# An antibody Fv against the fungal ubiquitin-like protein pmt3/smt3

The target, pmt3/smt3: MNDERSNASEEREEKKPVSTEHVNLKDGNEVFFKIKRGTALKKLMETYCERQGKNMAAVRFLVDGERIQPTQSPEDLDMEDGDTIEVMM

The starting Fv, each chain numbered sequentially: VH: QVQLVQSGAEVKKPGASVKVSCKASGYISIDDYINWVRQAPGQGLEWIGVILPESDIQWLDQKFKDRVTITVDKSTSTAYMELSSLRSEDTAVYYCARYDEEIYALAYWGQGTLVTVSS VL: EIVLTQSPATLSLSPGERATLSCRASESLNPNQEKYLNWFQQKPGQPPKLLIHAVSNLASGVPSRFSGSGSGTDFTLTISSLEPEDFAVYFCQQHNIVRVTFGGGTKVEIK

This is the structural model for those sequences.
């Protein structure tokens, strides 16, 4: 694991290039979305749960079998275009 | 209260791109979903996609995923929808519409932008 | 994805008559999904106007002659006594997660 130190100017230079992720939600419906690689998945997860009437604690979001945390981004998960997020209750 | 004002009509040739703007007065908040919907002449309404400006996450219908980009300029309270590789069947009125989270509906609509694609 | 099928495609009636418009979902909506089942009115050259949200709730400023009902797969918009300004196209609409789905519309026209 890299030991990343923040530099004084990194916040101004830490904006990542905009990237696009096409992700399928495996619960019987496909939903395609684009998201910057550095954006936390929290809002995606919250939107899904709210629209399904589910508590976020009762739903698991998985990439390659590993549970996603709301603070993680596509970059944190090494996601690539076309990757799938699975949703399990 | 909320008003959505769209850019003017466009005439384009096949293969070109179009970028339609949608300026909100008072209210592109970080929580408000901005949807794009089109309507071909004499036809029904077809959803294109939506952006959540707070997170800059956009969701697109599969039909449009490779040709549409939705963006927001928060400093001007303006959303944009760009459709590339235009074809004659893309001729339609393009609407932006904002979700109202209190009633769970698309309560606010722009006036529409006619895009005509002709050879 | 949920498909919404509206019927009839065209409803030809006179002012004062009762209009009944049907919207059928391709799969049953649970109660939480029903709060995203809406009706819109559209007149030529105008954007859609919200009439009913969450199956049966009138939007602000909508006259009480409009009503909505239904559950599961079958939803209805009723106009109890048609006024001249009610001759328009009506769409049902549903959100599935973020995906917005519209019915094909019912045109209510003067007989």
């Amino acid at each position: 694991m890299n030991d990343e130190r923040s530099n004084a100017s990194e916040e101004r230079e830490e904006k990542k290039p905009v990237s696009t992720e096409h992700v399928n939600l495996k619960d019987g419906n496909e939903v395609f979305f684009k998201i910057k690689r550095g954006t936390a998945l929290k809002k995606l997860m919250e939107t899904y749960c709210e629209r399904q009437g589910k508590n976020m604690a009762a739903v698991r979001f998985l990439v390659d079998g590993e549970r996603i945390q709301p603070t993680q981004s596509p970059e944190d998960l090494d996601m690539e275009d076309g990757d799938t997020i699975e949703v399990m209750m | 209260q909320v008003q959505l004002v769209q850019s003017g009509a466009e005439v384009k040739k096949p293969g070109a791109s179009v970028k339609v703007s949608c300026k909100a007065s008072g209210y592109i908040s970080i929580d408000d979903y901005i949807n794009w919907v089109r309507q071909a002449p004499g036809q029904g309404l077809e959803w294109i996609g939506v952006i959540l400006p707070e997170s800059d996450i956009q969701w697109l219908d599969q039909k449009f995923k490779d040709r549409v980009t939705i963006t927001v300029d928060k400093s001007t309270s303006t959303a944009y929808m760009e459709l590339s590789s235009l074809r004659s069947e893309d001729t339609a009125v393009y609407y932006c519409a904002r979700y109202d989270e209190e009633i769970y509906a698309l309560a606010y609509w722009g006036q529409g932008t006619l895009v005509t694609v002709s050879s | 994805e949920i498909v919404l099928t509206q019927s009839p495609a065209t409803l030809s009636l006179s002012p004062g008559e009762r209009a009944t418009l049907s919207c059928r979902a391709s799969e049953s909506l649970n109660p939480n999904q029903e709060k995203y089942l809406n009706w819109f009115q559209q007149k030529p050259g105008q954007p859609p106007k919200l009439l009913i949200h969450a199956v049966s709730n009138l939007a602000s400023g909508v006259p009480s002659r409009f009503s909505g009902s239904g559950s599961g797969t079958d939803f209805t918009l009723t106009i109890s006594s048609l006024e001249p300004e009610d001759f328009a196209v009506y769409f049902c609409q549903q959100h599935n997660i973020v995906r917005v789905t519209f019915g094909g519309g019912t045109k209510v026209e003067i007989k």

All structures and binding effects here are computed rather than measured, and may be mistaken.

## The binder's loops along the target helix

Are heavy-chain E54W and light-chain Y36N and H95W together deleterious to binding? Yes, they are predicted to be severely so. In the starting design, our incumbent, heavy-chain Glu54 forms a salt bridge with the target's Lys43. (Residues given without a chain are always the target's.) Light-chain Tyr36 rests against Arg51, which light-chain His95 only grazes. The variant cannot be placed reliably on the target, so we cannot single out a swap.

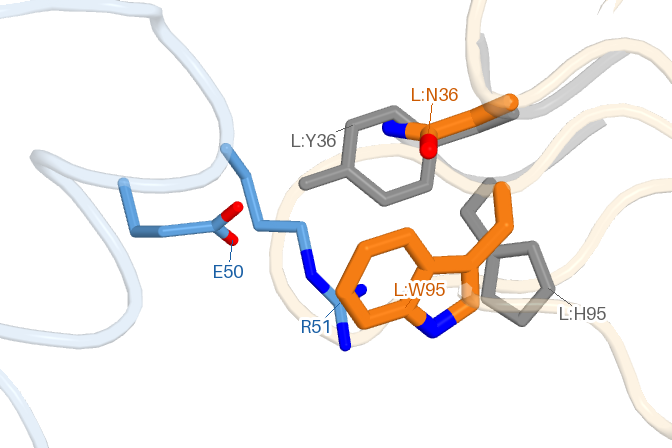
Light-chain Y36N and H95W near Glu50 and Arg51, with the variant laid onto the earlier pose, old side chains gray, new ones orange and target residues blue. Here and below, any dashes link polar atoms that lie close in one sampled model; the description keeps to bonds found in a majority of the models.

Is the variant with heavy-chain L52F and E54L and light-chain R99I an upgrade over the incumbent? No, it is a large predicted downgrade. Heavy-chain Leu52 and Glu54 both meet Lys43, while light-chain Arg99 hydrogen-bonds to the Glu30 backbone. Hydrophobic side chains can supply neither the salt bridge nor that bond, which may be why no dependable pose emerges.

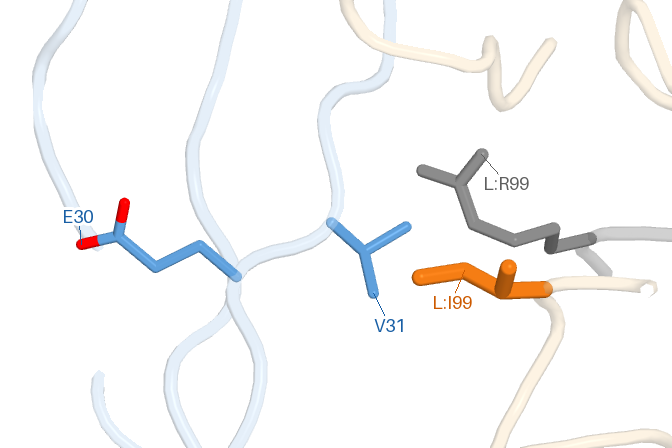
Light-chain R99I beside Glu30 and Val31.

Weaker or stronger: the binder with heavy-chain S55R and light-chain Y36N? Much weaker, by prediction. Heavy-chain Ser55 lies against Lys43, where arginine would add bulk and a like charge, and asparagine takes away the light-chain ring beside Arg51. Either could hurt, but the variant's position is too uncertain to tell.

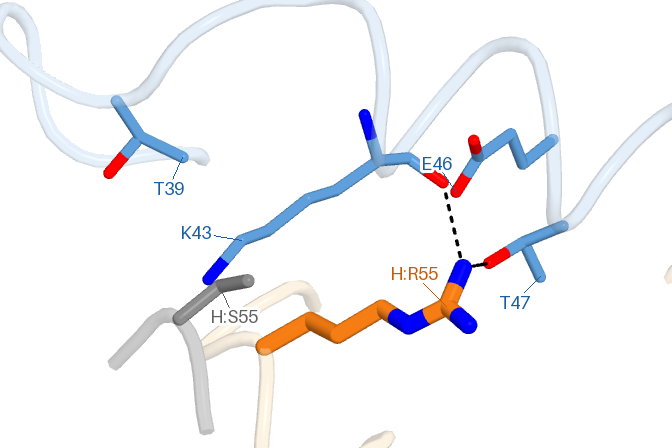
Heavy-chain S55R among Thr39, Lys43, Glu46 and Thr47.

Is heavy-chain E54L deleterious on its own? Yes, predicted binding is worse. The salt bridge to Lys43 goes and leucine finds no lasting partner, which suggests that the charge matters here. Light-chain Asn32 and Ile97 also lose their hydrogen bonds to Arg51. The damage is milder than when this swap has company, so its earlier companions probably added harm.

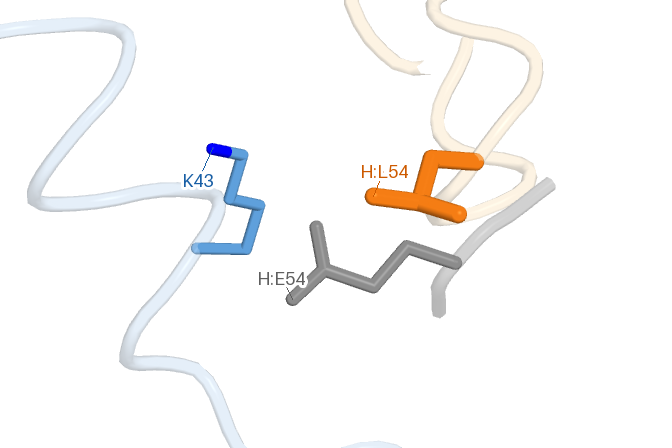
Heavy-chain E54L next to Lys43.

Is heavy-chain Y33H an upgrade? No, it is modelled as a downgrade. This CDR-H1 tyrosine hydrogen-bonds to Thr47, whereas histidine bonds to Arg51, a turn further along the helix. Heavy-chain Trp59 gains contact with Leu44, but light-chain Asn32 and Ile97 again lose their bonds to Arg51. A new hydrogen bond has to be weighed against those that disappear.

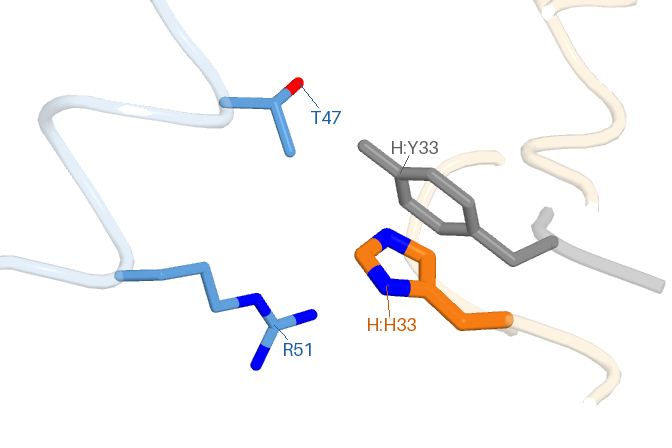
Heavy-chain Y33H with Thr47 and Arg51.

## CDR-H2 and the CDR3 loops, between strand and helix

Weaker or stronger: the binder with heavy-chain I57W and light-chain Y36F? Far weaker, the prediction says. Heavy-chain Ile57 nestles against Ile35 and Leu44, where the target's strand meets its helix, and tryptophan may be too big for that space. The light-chain swap keeps the ring by Arg51 and removes only a hydroxyl. With no credible pose, crowding remains a guess.

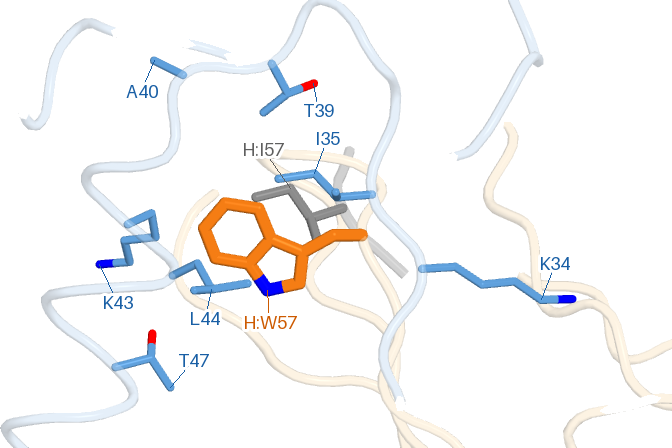
Heavy-chain I57W amid Ile35, Lys43, Leu44 and their neighbours.

Is heavy-chain L52Q deleterious? No, it is predicted to be advantageous, and the variant becomes the incumbent. Leucine and glutamine both lie against Lys43, so the contacts do not explain the gain. Perhaps a polar amide is more comfortable beside a charged lysine.

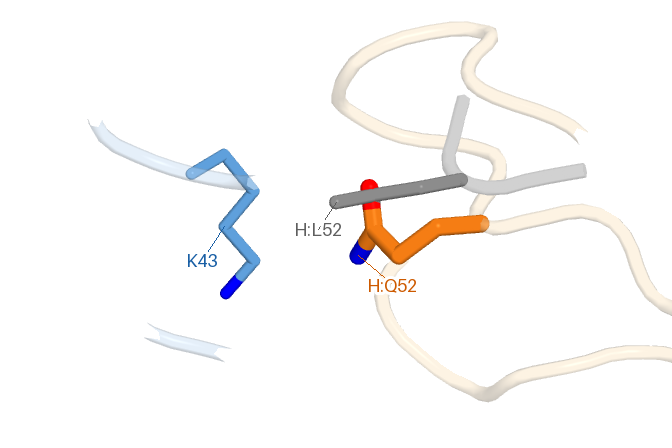
Heavy-chain L52Q beside Lys43.

Is heavy-chain I57T an upgrade over this new incumbent? No, it is a steep computed downgrade. Isoleucine now touches Phe33 as well as Ile35 and Leu44, and the threonine variant finds no trustworthy placement. Threonine keeps the branched shape but is smaller and polar, so this patch appears to need a well-fitted hydrophobic side chain.

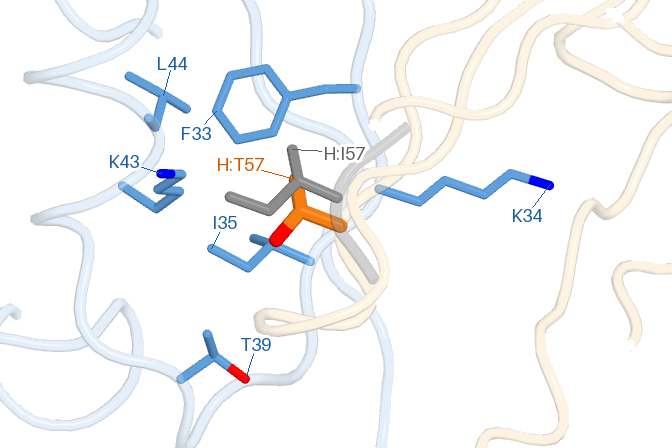
Heavy-chain I57T near Phe33, Ile35 and Leu44.

Weaker or stronger: the binder with heavy-chain Y99W and Y104R and light-chain V98I? Stronger in the model, and all three swaps carry forward. Neither CDR-H3 tyrosine holds a steady contact. Heavy-chain Trp99 now lies against Arg51, a good partner for a broad aromatic ring, and heavy-chain Arg104 brushes Glu50 and Gly53.

Light-chain Ile98 adds Tyr48 to valine's faint contacts with Val31, Thr47 and Arg51, while light-chain Arg99 regains its bond to the Glu30 backbone. The credit belongs to the set.

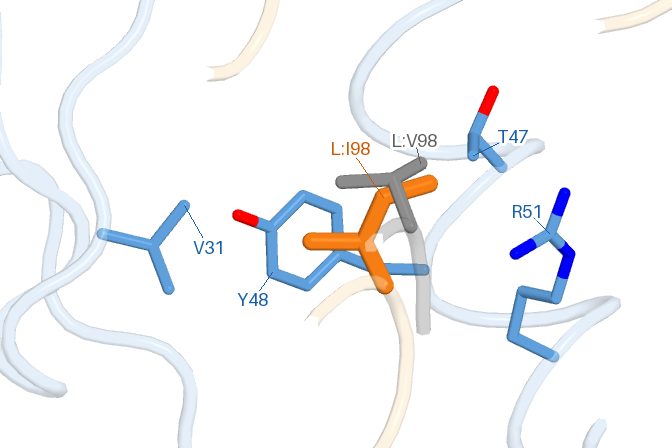
Light-chain V98I facing Val31, Thr47, Tyr48 and Arg51.

Is heavy-chain W59S deleterious? Yes, the predicted loss is large. Tryptophan spans Val31 and Phe33 on the strand and Leu44, Thr47 and Tyr48 on the helix, also hydrogen-bonding to Tyr48. Serine reaches only Phe33. Heavy-chain Tyr33 lets go of Thr47 and heavy-chain Glu54 of Lys43, although light-chain Asn32 picks up Gly53. The big ring seems to seat its neighbours as well as itself.

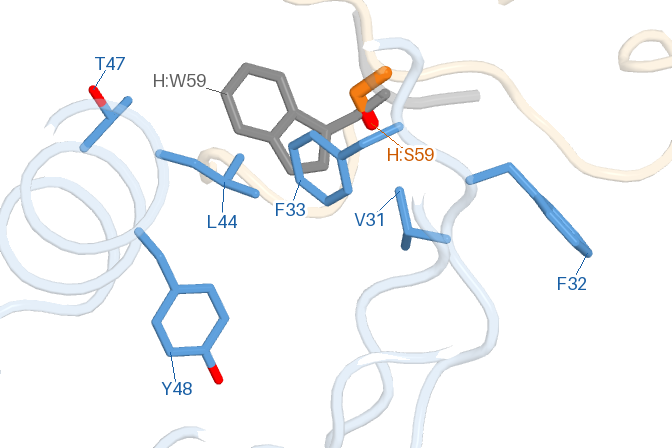
Heavy-chain W59S with Val31, Phe33, Leu44, Thr47 and Tyr48.

## Around Thr47 and Arg51

Is heavy-chain Y33V an upgrade? No, it is predicted to be a major downgrade. Tyrosine both leans on Thr47 and hydrogen-bonds to it. Valine makes no steady contact, and the binder shifts on the target. A short side chain with no polar group apparently has little to offer here.

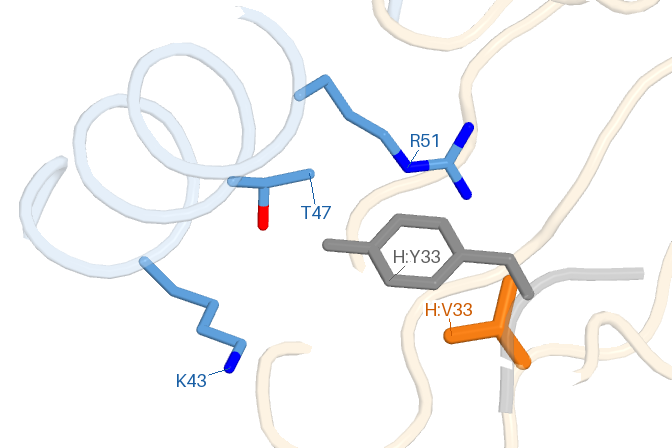
Heavy-chain Y33V near Lys43, Thr47 and Arg51.

Weaker or stronger: the binder with light-chain I97F? Neither; predicted binding is about the same, and the incumbent stays. Isoleucine contacts Tyr48 and Gln52, and its backbone bonds to Arg51. Phenylalanine spreads over Leu25, Val31, Thr47, Tyr48 and Arg51, with backbone bonds to Arg51 and Gln52.

Elsewhere, heavy-chain Gln52 bonds to Thr47, heavy-chain Glu101 pairs with Arg51 and light-chain Ile98 meets Val31, while heavy-chain Trp59 leaves Thr47. A richer set of contacts need not improve the prediction.

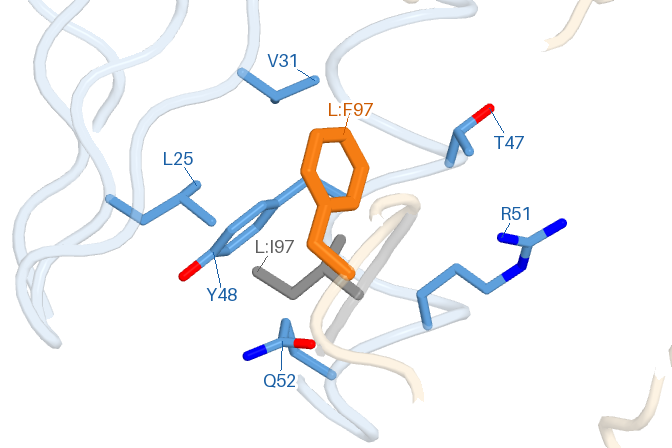
Light-chain I97F among Leu25, Val31, Thr47, Tyr48, Arg51 and Gln52, with the old binder laid onto the new pose.

Are heavy-chain Y33R and D56S and light-chain N96S deleterious together? Yes, strongly, according to the prediction. Heavy-chain Arg33 gives up tyrosine's hold on Thr47 and, along with heavy-chain Arg104, sits close to the like charge of Arg51. Heavy-chain Ser56 merely skims Lys34, whereas aspartate forms a salt bridge with Lys36.

The once idle light-chain position 96 gains a bond to Asn29, and heavy-chain Gln52 moves from Lys43 to Thr47. Repulsion and the lost bridge plausibly outweigh these new contacts.

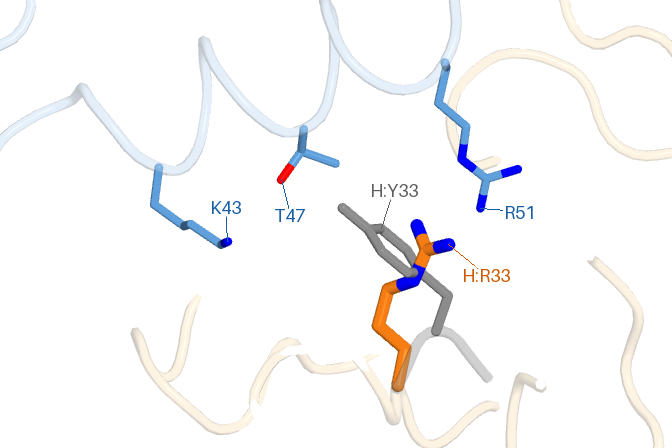
Heavy-chain Y33R with Lys43, Thr47 and Arg51.

## The strand edge and both ends of the helix

Is the pairing of heavy-chain S55T and R104S an upgrade? No, it is a sharp predicted downgrade. Threonine keeps serine's contact with Lys43, while heavy-chain Ser104 loses arginine's slight reach to Glu50 and Gly53. Thr47 trades heavy-chain Trp59 for light-chain Ile98. Removing a positive charge near Glu50 may matter, but these small changes hardly explain so large a drop.

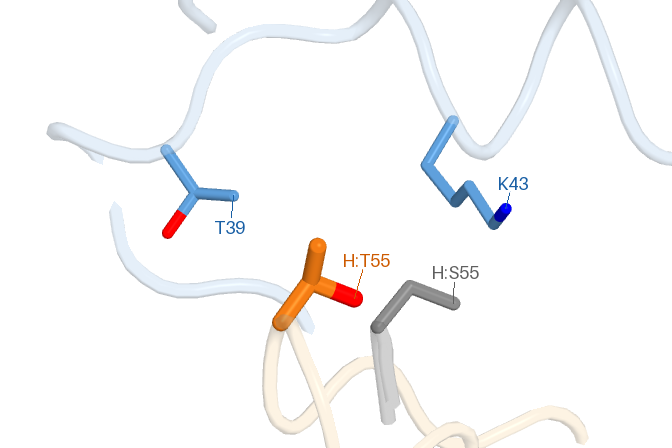
Heavy-chain S55T beside Thr39 and Lys43.

Weaker or stronger: the binder with heavy-chain Q58G and light-chain I98V? Much weaker, as computed. Heavy-chain Gln58 lies along Lys34 and pairs with it backbone to backbone. Glycine could keep that bond, but it removes the side chain and may loosen the strand. The light-chain swap restores the starting valine near Tyr48. The pose is too doubtful to divide the blame.

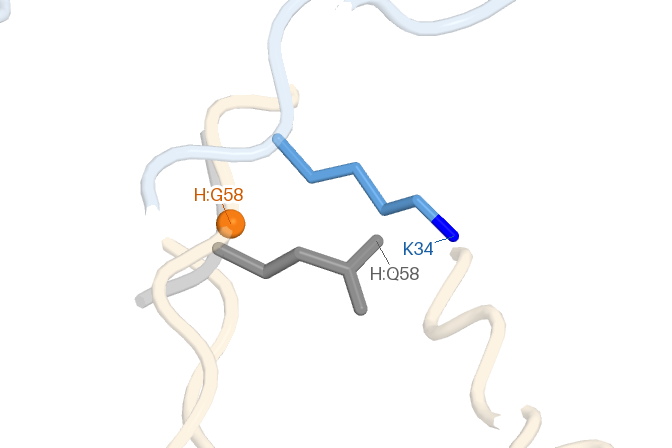
Heavy-chain Q58G against Lys34.

Are heavy-chain Y33D and Q58W deleterious? Yes, the pair is predicted to be very damaging. Aspartate replaces the ring that holds Thr47, and tryptophan brings bulk to the backbone pairing at Lys34. We might expect an acid to suit nearby Arg51, but no convincing complex forms, and either swap could be responsible.

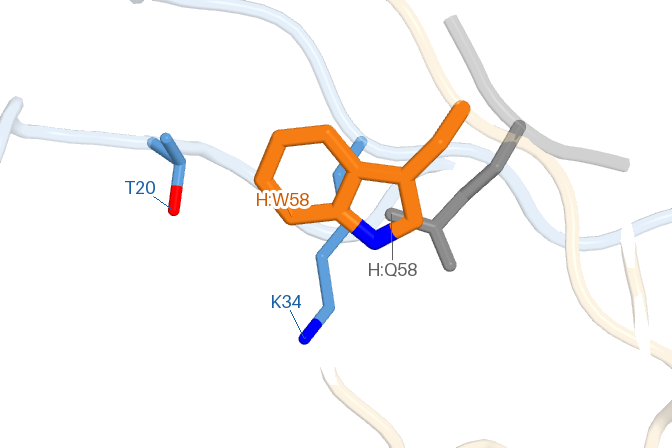
Heavy-chain Q58W near Thr20 and Lys34.

Is the variant with heavy-chain Y33T and E101S an upgrade? Yes, it is a predicted upgrade and becomes the incumbent. Threonine exchanges tyrosine's contacts with Thr47 for a hydrogen bond to Arg51. Heavy-chain Glu101 sits near the like charge of Glu50, whereas serine rests against that residue. Glu50 now also takes a hydrogen bond from heavy-chain Trp99 and a salt bridge from heavy-chain Arg104.

Light-chain His95 gains a bond to the Arg51 backbone, while light-chain Ile97 loses its bond to Arg51 and heavy-chain Asp56 its bridge to Lys36. Relief of repulsion is an attractive explanation, especially as histidine at heavy-chain 33 also reached Arg51 without benefit. Still, neither swap is tested alone.

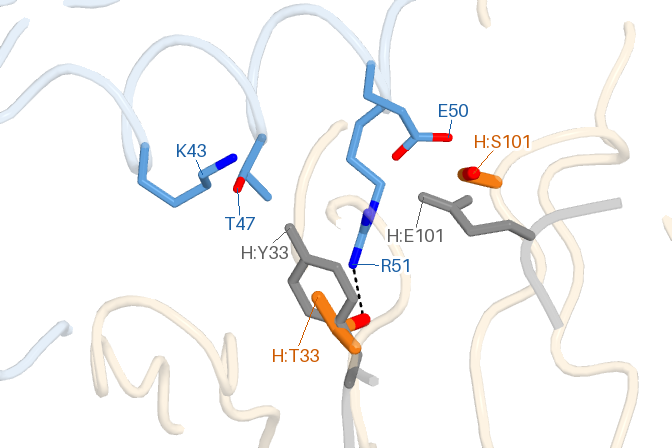
Heavy-chain Y33T and E101S with Lys43, Thr47, Glu50 and Arg51.

Weaker or stronger: the binder with light-chain I98F? Far weaker, by prediction. Isoleucine now sits firmly against Tyr48 and Arg51, while phenylalanine contacts Leu25, Thr47 and Tyr48. Heavy-chain Trp59 loses both its packing and its hydrogen bond with Tyr48, and light-chain His95 loses its bond to Arg51, though light-chain Ile97 recovers one. The new ring seems to compete with the tryptophan for Tyr48.

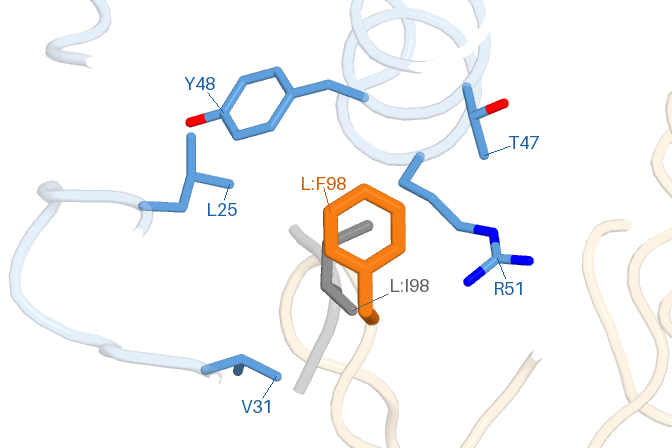
Light-chain I98F among Leu25, Val31, Thr47, Tyr48 and Arg51.

## What this target asks of a binder

The best design carries heavy-chain Y33T, L52Q, Y99W, E101S and Y104R with light-chain V98I. It is predicted to bind far better than the start, through a confidently modelled interface.

Its sequence: VH: QVQLVQSGAEVKKPGASVKVSCKASGYISIDDTINWVRQAPGQGLEWIGVIQPESDIQWLDQKFKDRVTITVDKSTSTAYMELSSLRSEDTAVYYCARWDSEIRALAYWGQGTLVTVSS VL: EIVLTQSPATLSLSPGERATLSCRASESLNPNQEKYLNWFQQKPGQPPKLLIHAVSNLASGVPSRFSGSGSGTDFTLTISSLEPEDFAVYFCQQHNIIRVTFGGGTKVEIK

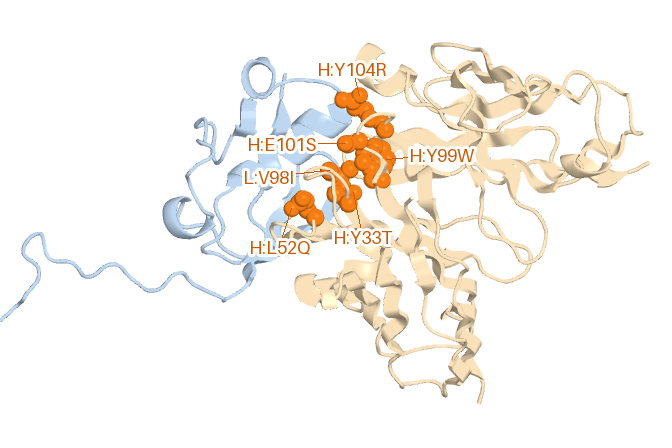
The final complex, with the target pale blue, the binder pale orange and side chains that differ from the start as orange spheres.

Between strand and helix, the predictions favor heavy-chain Trp59 and Ile57 covering the hydrophobic patch around Phe33 and Leu44, and shrinking either is costly. Beside them, light-chain 98 does well with isoleucine, while light-chain 97 accepts isoleucine or phenylalanine. Along the strand, the favored design keeps the backbone bonds from heavy-chain Gln58 and Leu60 to Lys34 and Phe32, and light-chain Arg99's bond to Glu30.

At Lys43, the predictions favor an acid at heavy-chain 54 and glutamine over leucine at heavy-chain 52. Around Glu50 and Arg51, they favor a heavy-chain combination whose members are not tested singly: aromatic Trp99, positive Arg104, and small, polar Thr33 and Ser101.

They discourage valine or histidine in place of heavy-chain Tyr33, a light-chain ring that displaces heavy-chain Trp59 from Tyr48 and, more tentatively, like charges facing Glu50 or Arg51.